# Reshaping a minibinder against a bacterial thioesterase

The target was a bacterial thioesterase: MPLVWGWCYNVYMTFEVINNPEFLRHSGFTQSEFKQLDALYLRAAAAKVLNYRSVECDFDEGVVSYTYHIAETQPPYLRFVISKTGPRTIMYELFQAKKGRIAKSGVFSRVVQRLQEEIEQLL

The starting minibinder had this sequence: MSEREREAVERWRALLEELLEVERELARPGLSSEEFNALFARKVSILERIEGIEEVIFRESPFGEAYEALMEAAEEYNRRAAAQ

All structures and outcomes here reflect how a prediction model saw the interface, and none was measured in a lab.

## The binder's third helix

The first design carried the replacement E75R and was predicted to be severely damaging. The binder's Glu75 had only grazed the target's Arg88, and with arginine there the model could not place the binder reliably. A long, positive side chain beside another arginine may have been repelled. The starting sequence remained the working design, on which the next replacement was made.

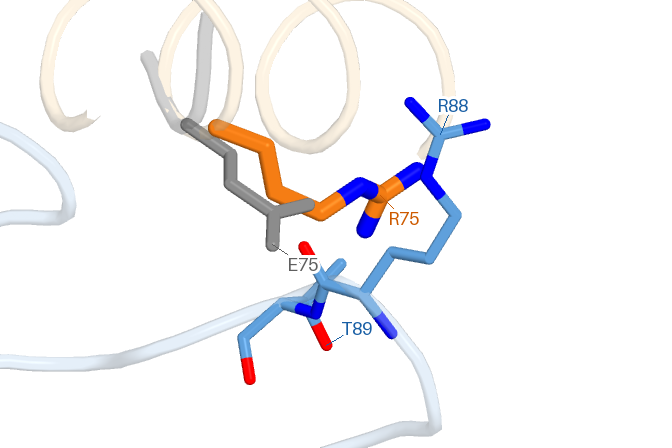
E75R overlaid on the earlier pose near target Arg88 and Thr89, with the old side chain in gray, the new one in orange and target residues in blue. Each close-up shows one of several predicted models, with close polar atoms joined by dashes; the text follows the consensus of the predictions, so the two can differ.

Next came A74I, also predicted to be highly damaging. The binder's Ala74 had rested against target Gly106, and no dependable complex emerged with isoleucine. Glycine has no side chain, so a helix can approach it very closely. Alanine's single methyl group suited that spacing, whereas a larger, branched group probably held the two proteins apart.

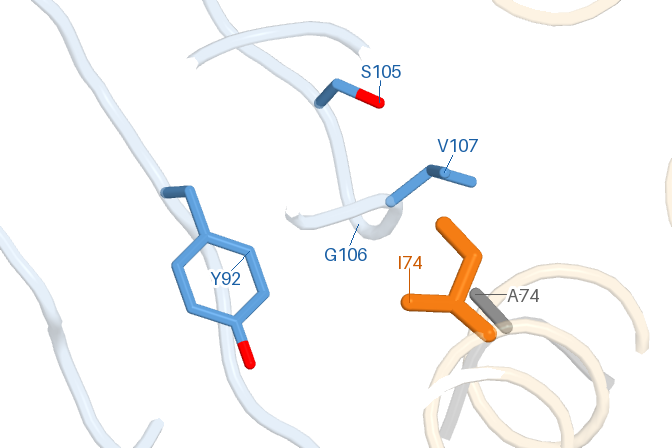
A74I overlaid on the earlier pose, with target Tyr92, Ser105, Gly106 and Val107.

## Around the target's Arg110 and Val107

Reversing a charge with E51K was strongly damaging in the prediction. Glu51, on the binder's second helix, had lain against target Arg110 and formed a salt bridge with it. The lysine variant had no convincing docked position, plausibly because an attraction between opposite charges had become a repulsion.

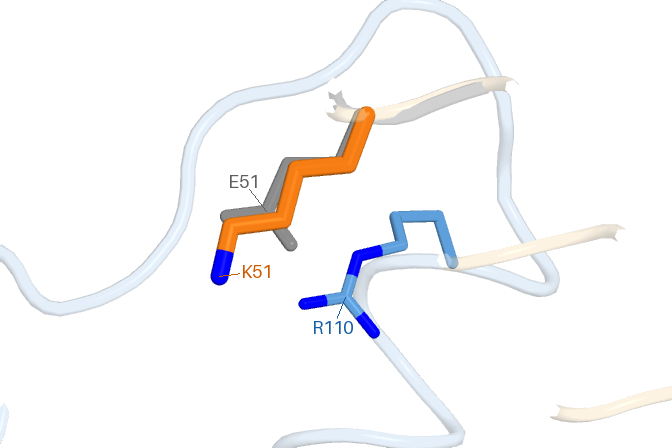
E51K superimposed on the earlier pose beside target Arg110.

On the first helix, L16W was predicted to be very damaging. The binder's Leu16 had made a hydrophobic contact with target Val107, and the arrangement of the complex became uncertain with tryptophan. Both side chains are hydrophobic, so the likelier problem was fitting a broad, rigid ring system into a space shaped for leucine.

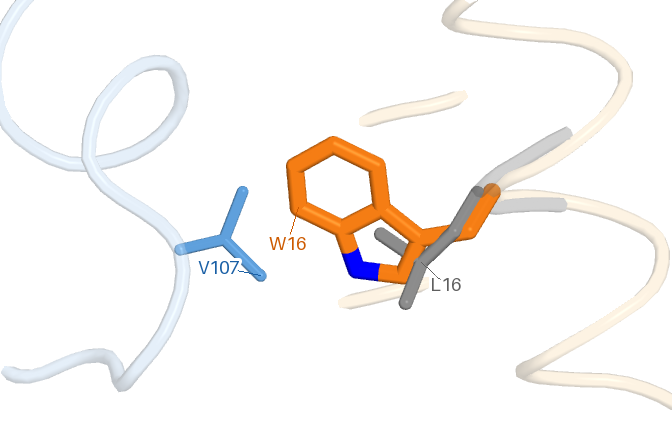
L16W and target Val107, shown in the earlier pose.

The model judged E51N severely damaging as well. In place of the salt bridge from binder Glu51 to target Arg110, it offered a short, neutral amide, and no reliable interface formed. Asparagine brings no charge repulsion, so the two replacements at this position together suggested that losing glutamate's negative charge and reach was costly in itself.

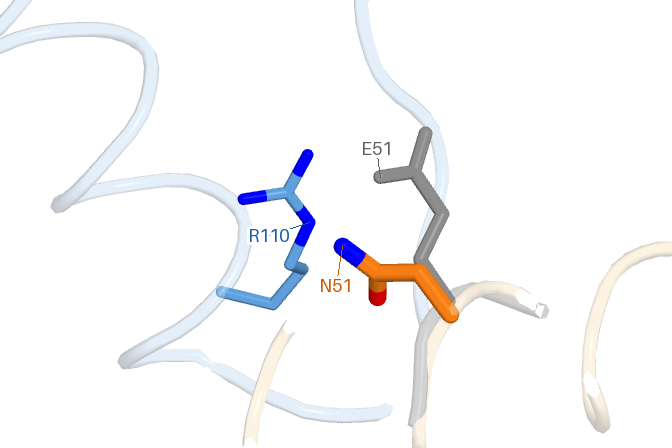
E51N laid onto the earlier pose next to target Arg110.

L47W was predicted to be damaging, though less so than the preceding replacements. Leu47, on the binder's second helix, had nestled against target Arg110 and Gln113, polar residues whose carbon stems can support hydrophobic packing. With tryptophan the binder's placement was unclear. The ring may have kept some useful nonpolar character while fitting the space poorly.

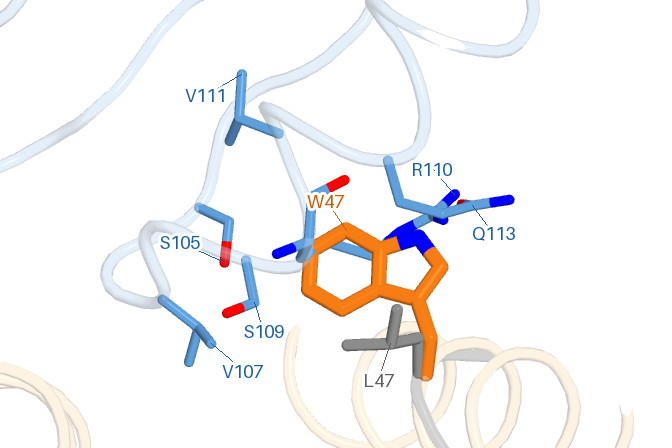
L47W on the earlier pose, among target residues including Ser109, Arg110 and Gln113.

## The target's Gly106 loop and the helix after it

The design with N78W came out as heavily damaging in the model. The binder's Asn78 had touched and hydrogen-bonded to target Tyr92, and had also bonded to the backbone of target Gly106 and Phe108. Tryptophan yielded no trustworthy complex. A compact amide can both donate and accept hydrogen bonds, a role the bulky indole was unlikely to fill.

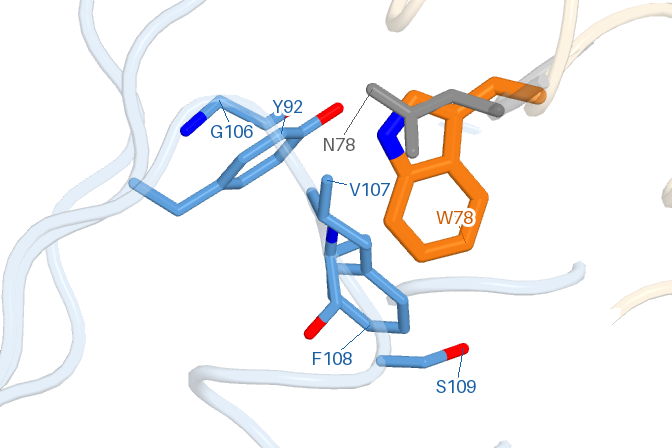
N78W overlaid on the earlier pose, with target Tyr92 and Gly106 through Ser109.

With L47Q, the predicted effect was again very damaging. The packing of binder Leu47 against target Arg110 and Gln113 gave way to an unresolved interface. Glutamine might seem a natural partner for two polar residues, but it fared worse than tryptophan, suggesting that this spot favored a nonpolar side chain of moderate size. The working design was still the starting sequence.

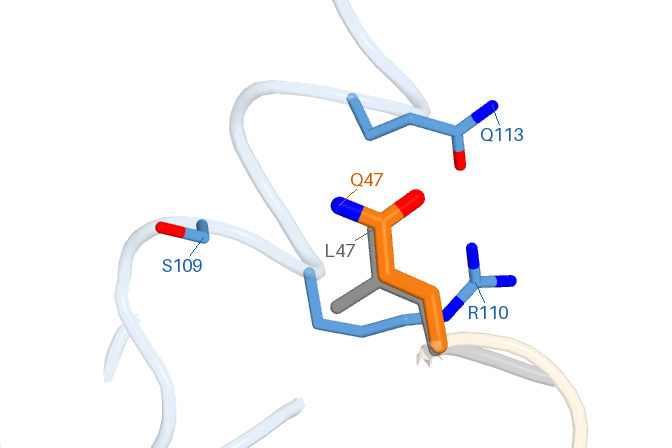
L47Q superimposed on the earlier pose near target Ser109, Arg110 and Gln113.

## Toward the binder's C-terminus

The replacement E75N was predicted to be advantageous. Where binder Glu75 had merely brushed target Arg88, Asn75 hydrogen-bonded to that residue's backbone and settled against target Thr89. Glutamate might have looked the better match for a nearby arginine, yet a short amide apparently suited the local backbone better than a long side chain of either charge. E75N joined the working design.

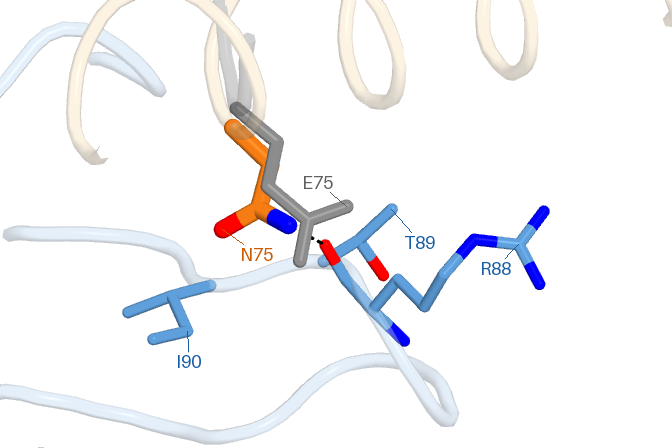
E75N with target Arg88, Thr89 and Ile90.

Added on top of it, A82Q was damaging in the prediction. The binder's Ala82 had hardly reached target Ser32, while Gln82 hydrogen-bonded to target Thr30 and Glu33 and leaned on Thr30 and Ser32. Elsewhere, binder Leu16 lost its contact with target Val107, and binder Tyr77 lost its hydrogen bond to target Ser109. The new contacts at the rim may have come at the expense of the central fit, and alanine was retained.

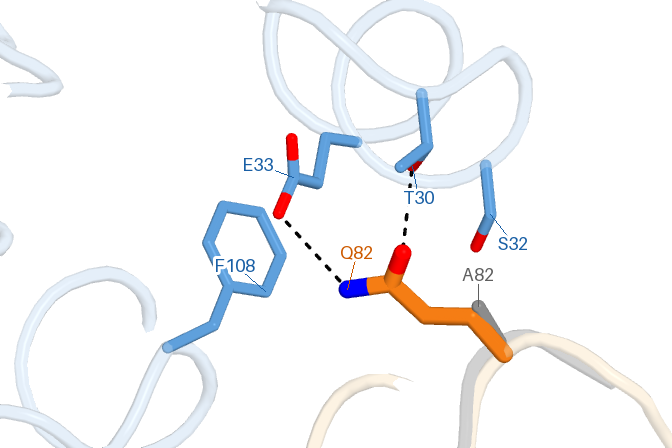
A82Q with target Thr30, Ser32, Glu33 and Phe108.

## The binder's second helix and the following loop

Though it barely altered side-chain size, E54Q was predicted to be severely damaging. The binder's Glu54 had sat against target Ser105, hydrogen-bonding to it and to the backbone of target Gly106. The glutamine variant could not be docked with confidence and was dropped. Glutamine removes the charge and exchanges an acceptor oxygen for a donor group, which probably upset those bonds.

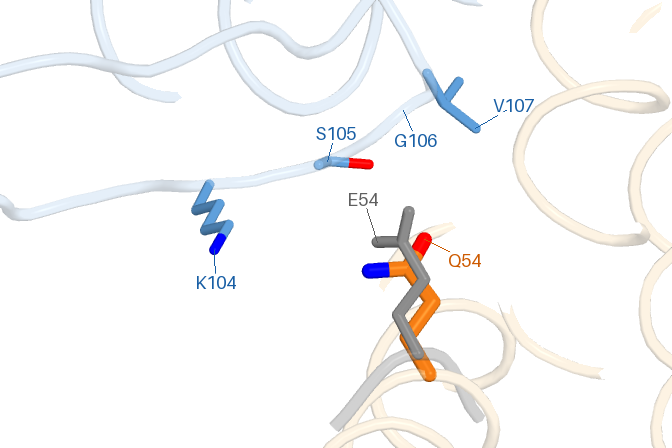
E54Q laid onto the earlier pose beside target Lys104 through Val107.

F63G came out as advantageous in the model. Neither phenylalanine nor glycine made a consistent contact with the target from this binder loop, so the contacts did not explain the gain. Glycine's backbone freedom may have eased the turn between the helices. The working design now held E75N and F63G.

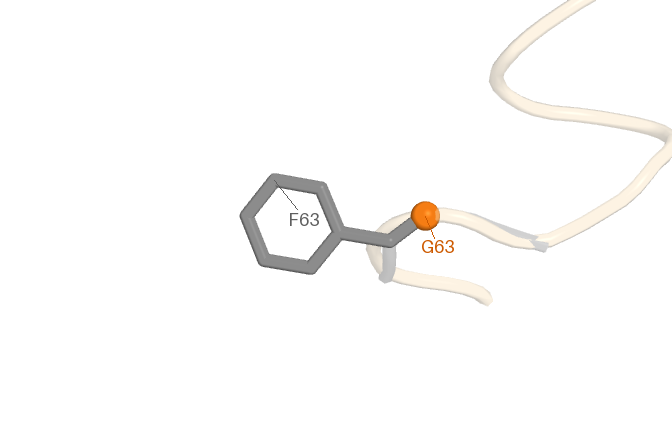
F63G in the binder's loop, with no target residue near enough to draw.

## Facing the target's Val107 and Phe108

For W12F, the prediction was strongly advantageous. The binder's Trp12 had pressed against target Val107, whereas the smaller Phe12 only skimmed it. New packing appeared elsewhere, with binder Phe58, Tyr67 and Ala74 meeting target Lys104, Met91 and Val107, respectively. Meanwhile, binder Leu16 left target Val107, and binder Glu23 and Tyr77 lost their hydrogen bonds to target Ser109.

One reading was that less bulk on the first helix let the other two seat more closely, which would also fit the result for L16W. W12F was carried into the working design.

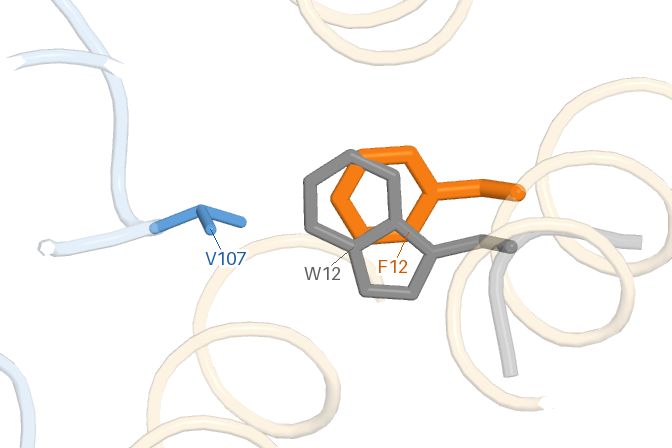
W12F beside target Val107.

N78F was predicted to be highly damaging and was not kept. In the working design, binder Asn78 had hydrogen-bonded to the backbone of target Gly106 and Phe108 while resting against Phe108. Phenylalanine left the model without a credible complex. Its ring cannot make those bonds, and as with tryptophan, aromatic bulk seemed a poor substitute for the small amide.

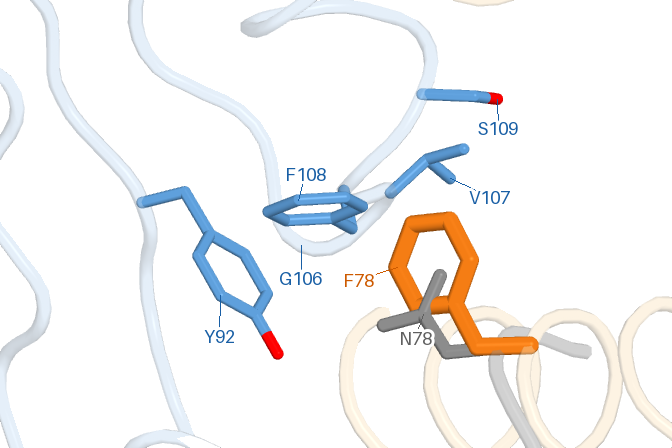
N78F on the earlier pose, with target Tyr92 and Gly106 through Ser109.

## Near the target's Met91 and Gln113

M71I was predicted to be tolerated, with essentially no change. The binder's Met71 had contacted target Thr89, Met91 and Gly106. Ile71 kept the first two, although binder Tyr67 lost its packing against target Met91. Hydrophobic coverage of that strand appeared to be enough, but with no gain, methionine stayed.

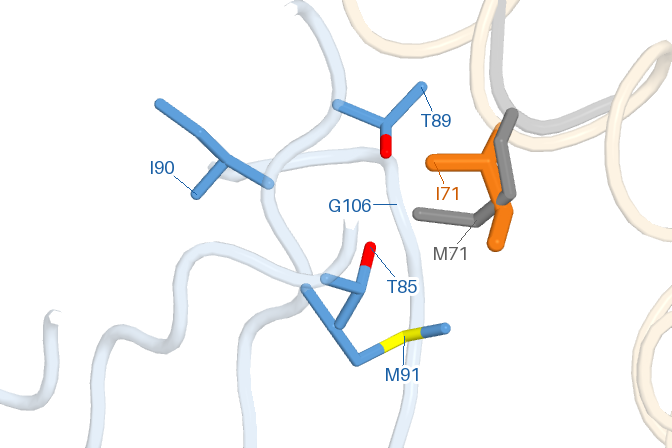
M71I with target Thr85, Thr89, Ile90, Met91 and Gly106.

The model also treated F40L as tolerated, ranking it about level with the working design. The binder's Phe40 had made only glancing contact with target Gln113, and Leu40 made no lasting contact, so there was probably little to lose. Phenylalanine was retained.

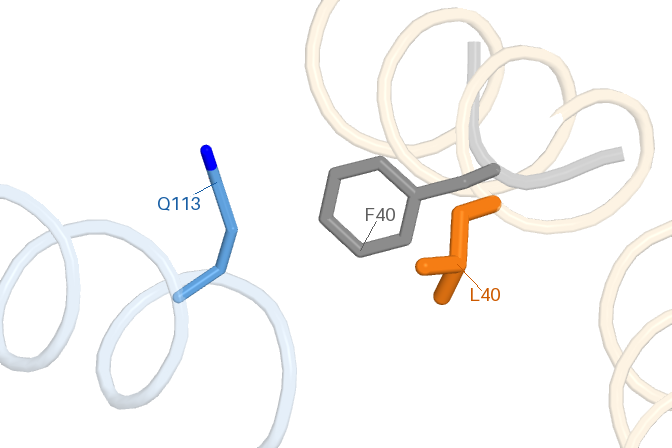
F40L near target Gln113.

## The interface as a whole

The best design combined W12F, F63G and E75N, and was predicted to be far better than the start: MSEREREAVERFRALLEELLEVERELARPGLSSEEFNALFARKVSILERIEGIEEVIFRESPGGEAYEALMEAANEYNRRAAAQ

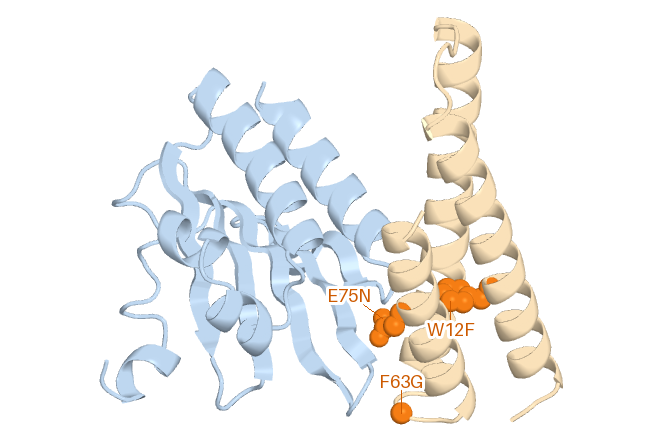
The final complex, with the target in pale blue, the binder in pale orange and side chains that differ from the start as orange spheres.

The predictions favored an interface carried by the binder's second and third helices. On the second, they preferred a medium-sized hydrophobic residue, Leu47, against target Arg110 and Gln113. They also favored two carboxylates: Glu51 for the salt bridge to target Arg110, and Glu54 for hydrogen bonds to target Ser105 and the Gly106 backbone. The binder's Phe58 added packing against target Met91 and Lys104.

On the third helix, short amides suited the target's backbone. In the final complex, binder Asn75 bonded to the main chain of target Ile90 and Gly106, and binder Asn78 to that of Gly106 and Phe108. The binder's small Ala74 fitted against target Gly106 and Val107, and position 71 accepted either methionine or isoleucine over target Thr89 and Met91. Binder Tyr67 and Tyr77, which were never varied, covered target Met91 and Val107, respectively. Outside this core, the model preferred phenylalanine to tryptophan at binder position 12, and glycine to phenylalanine at 63.

The predictions argued against extra bulk at binder positions 16, 47 and 74, glutamine at 47 or 82, an aromatic ring at 78, arginine at 75, and giving up the negative charge at 51 or 54.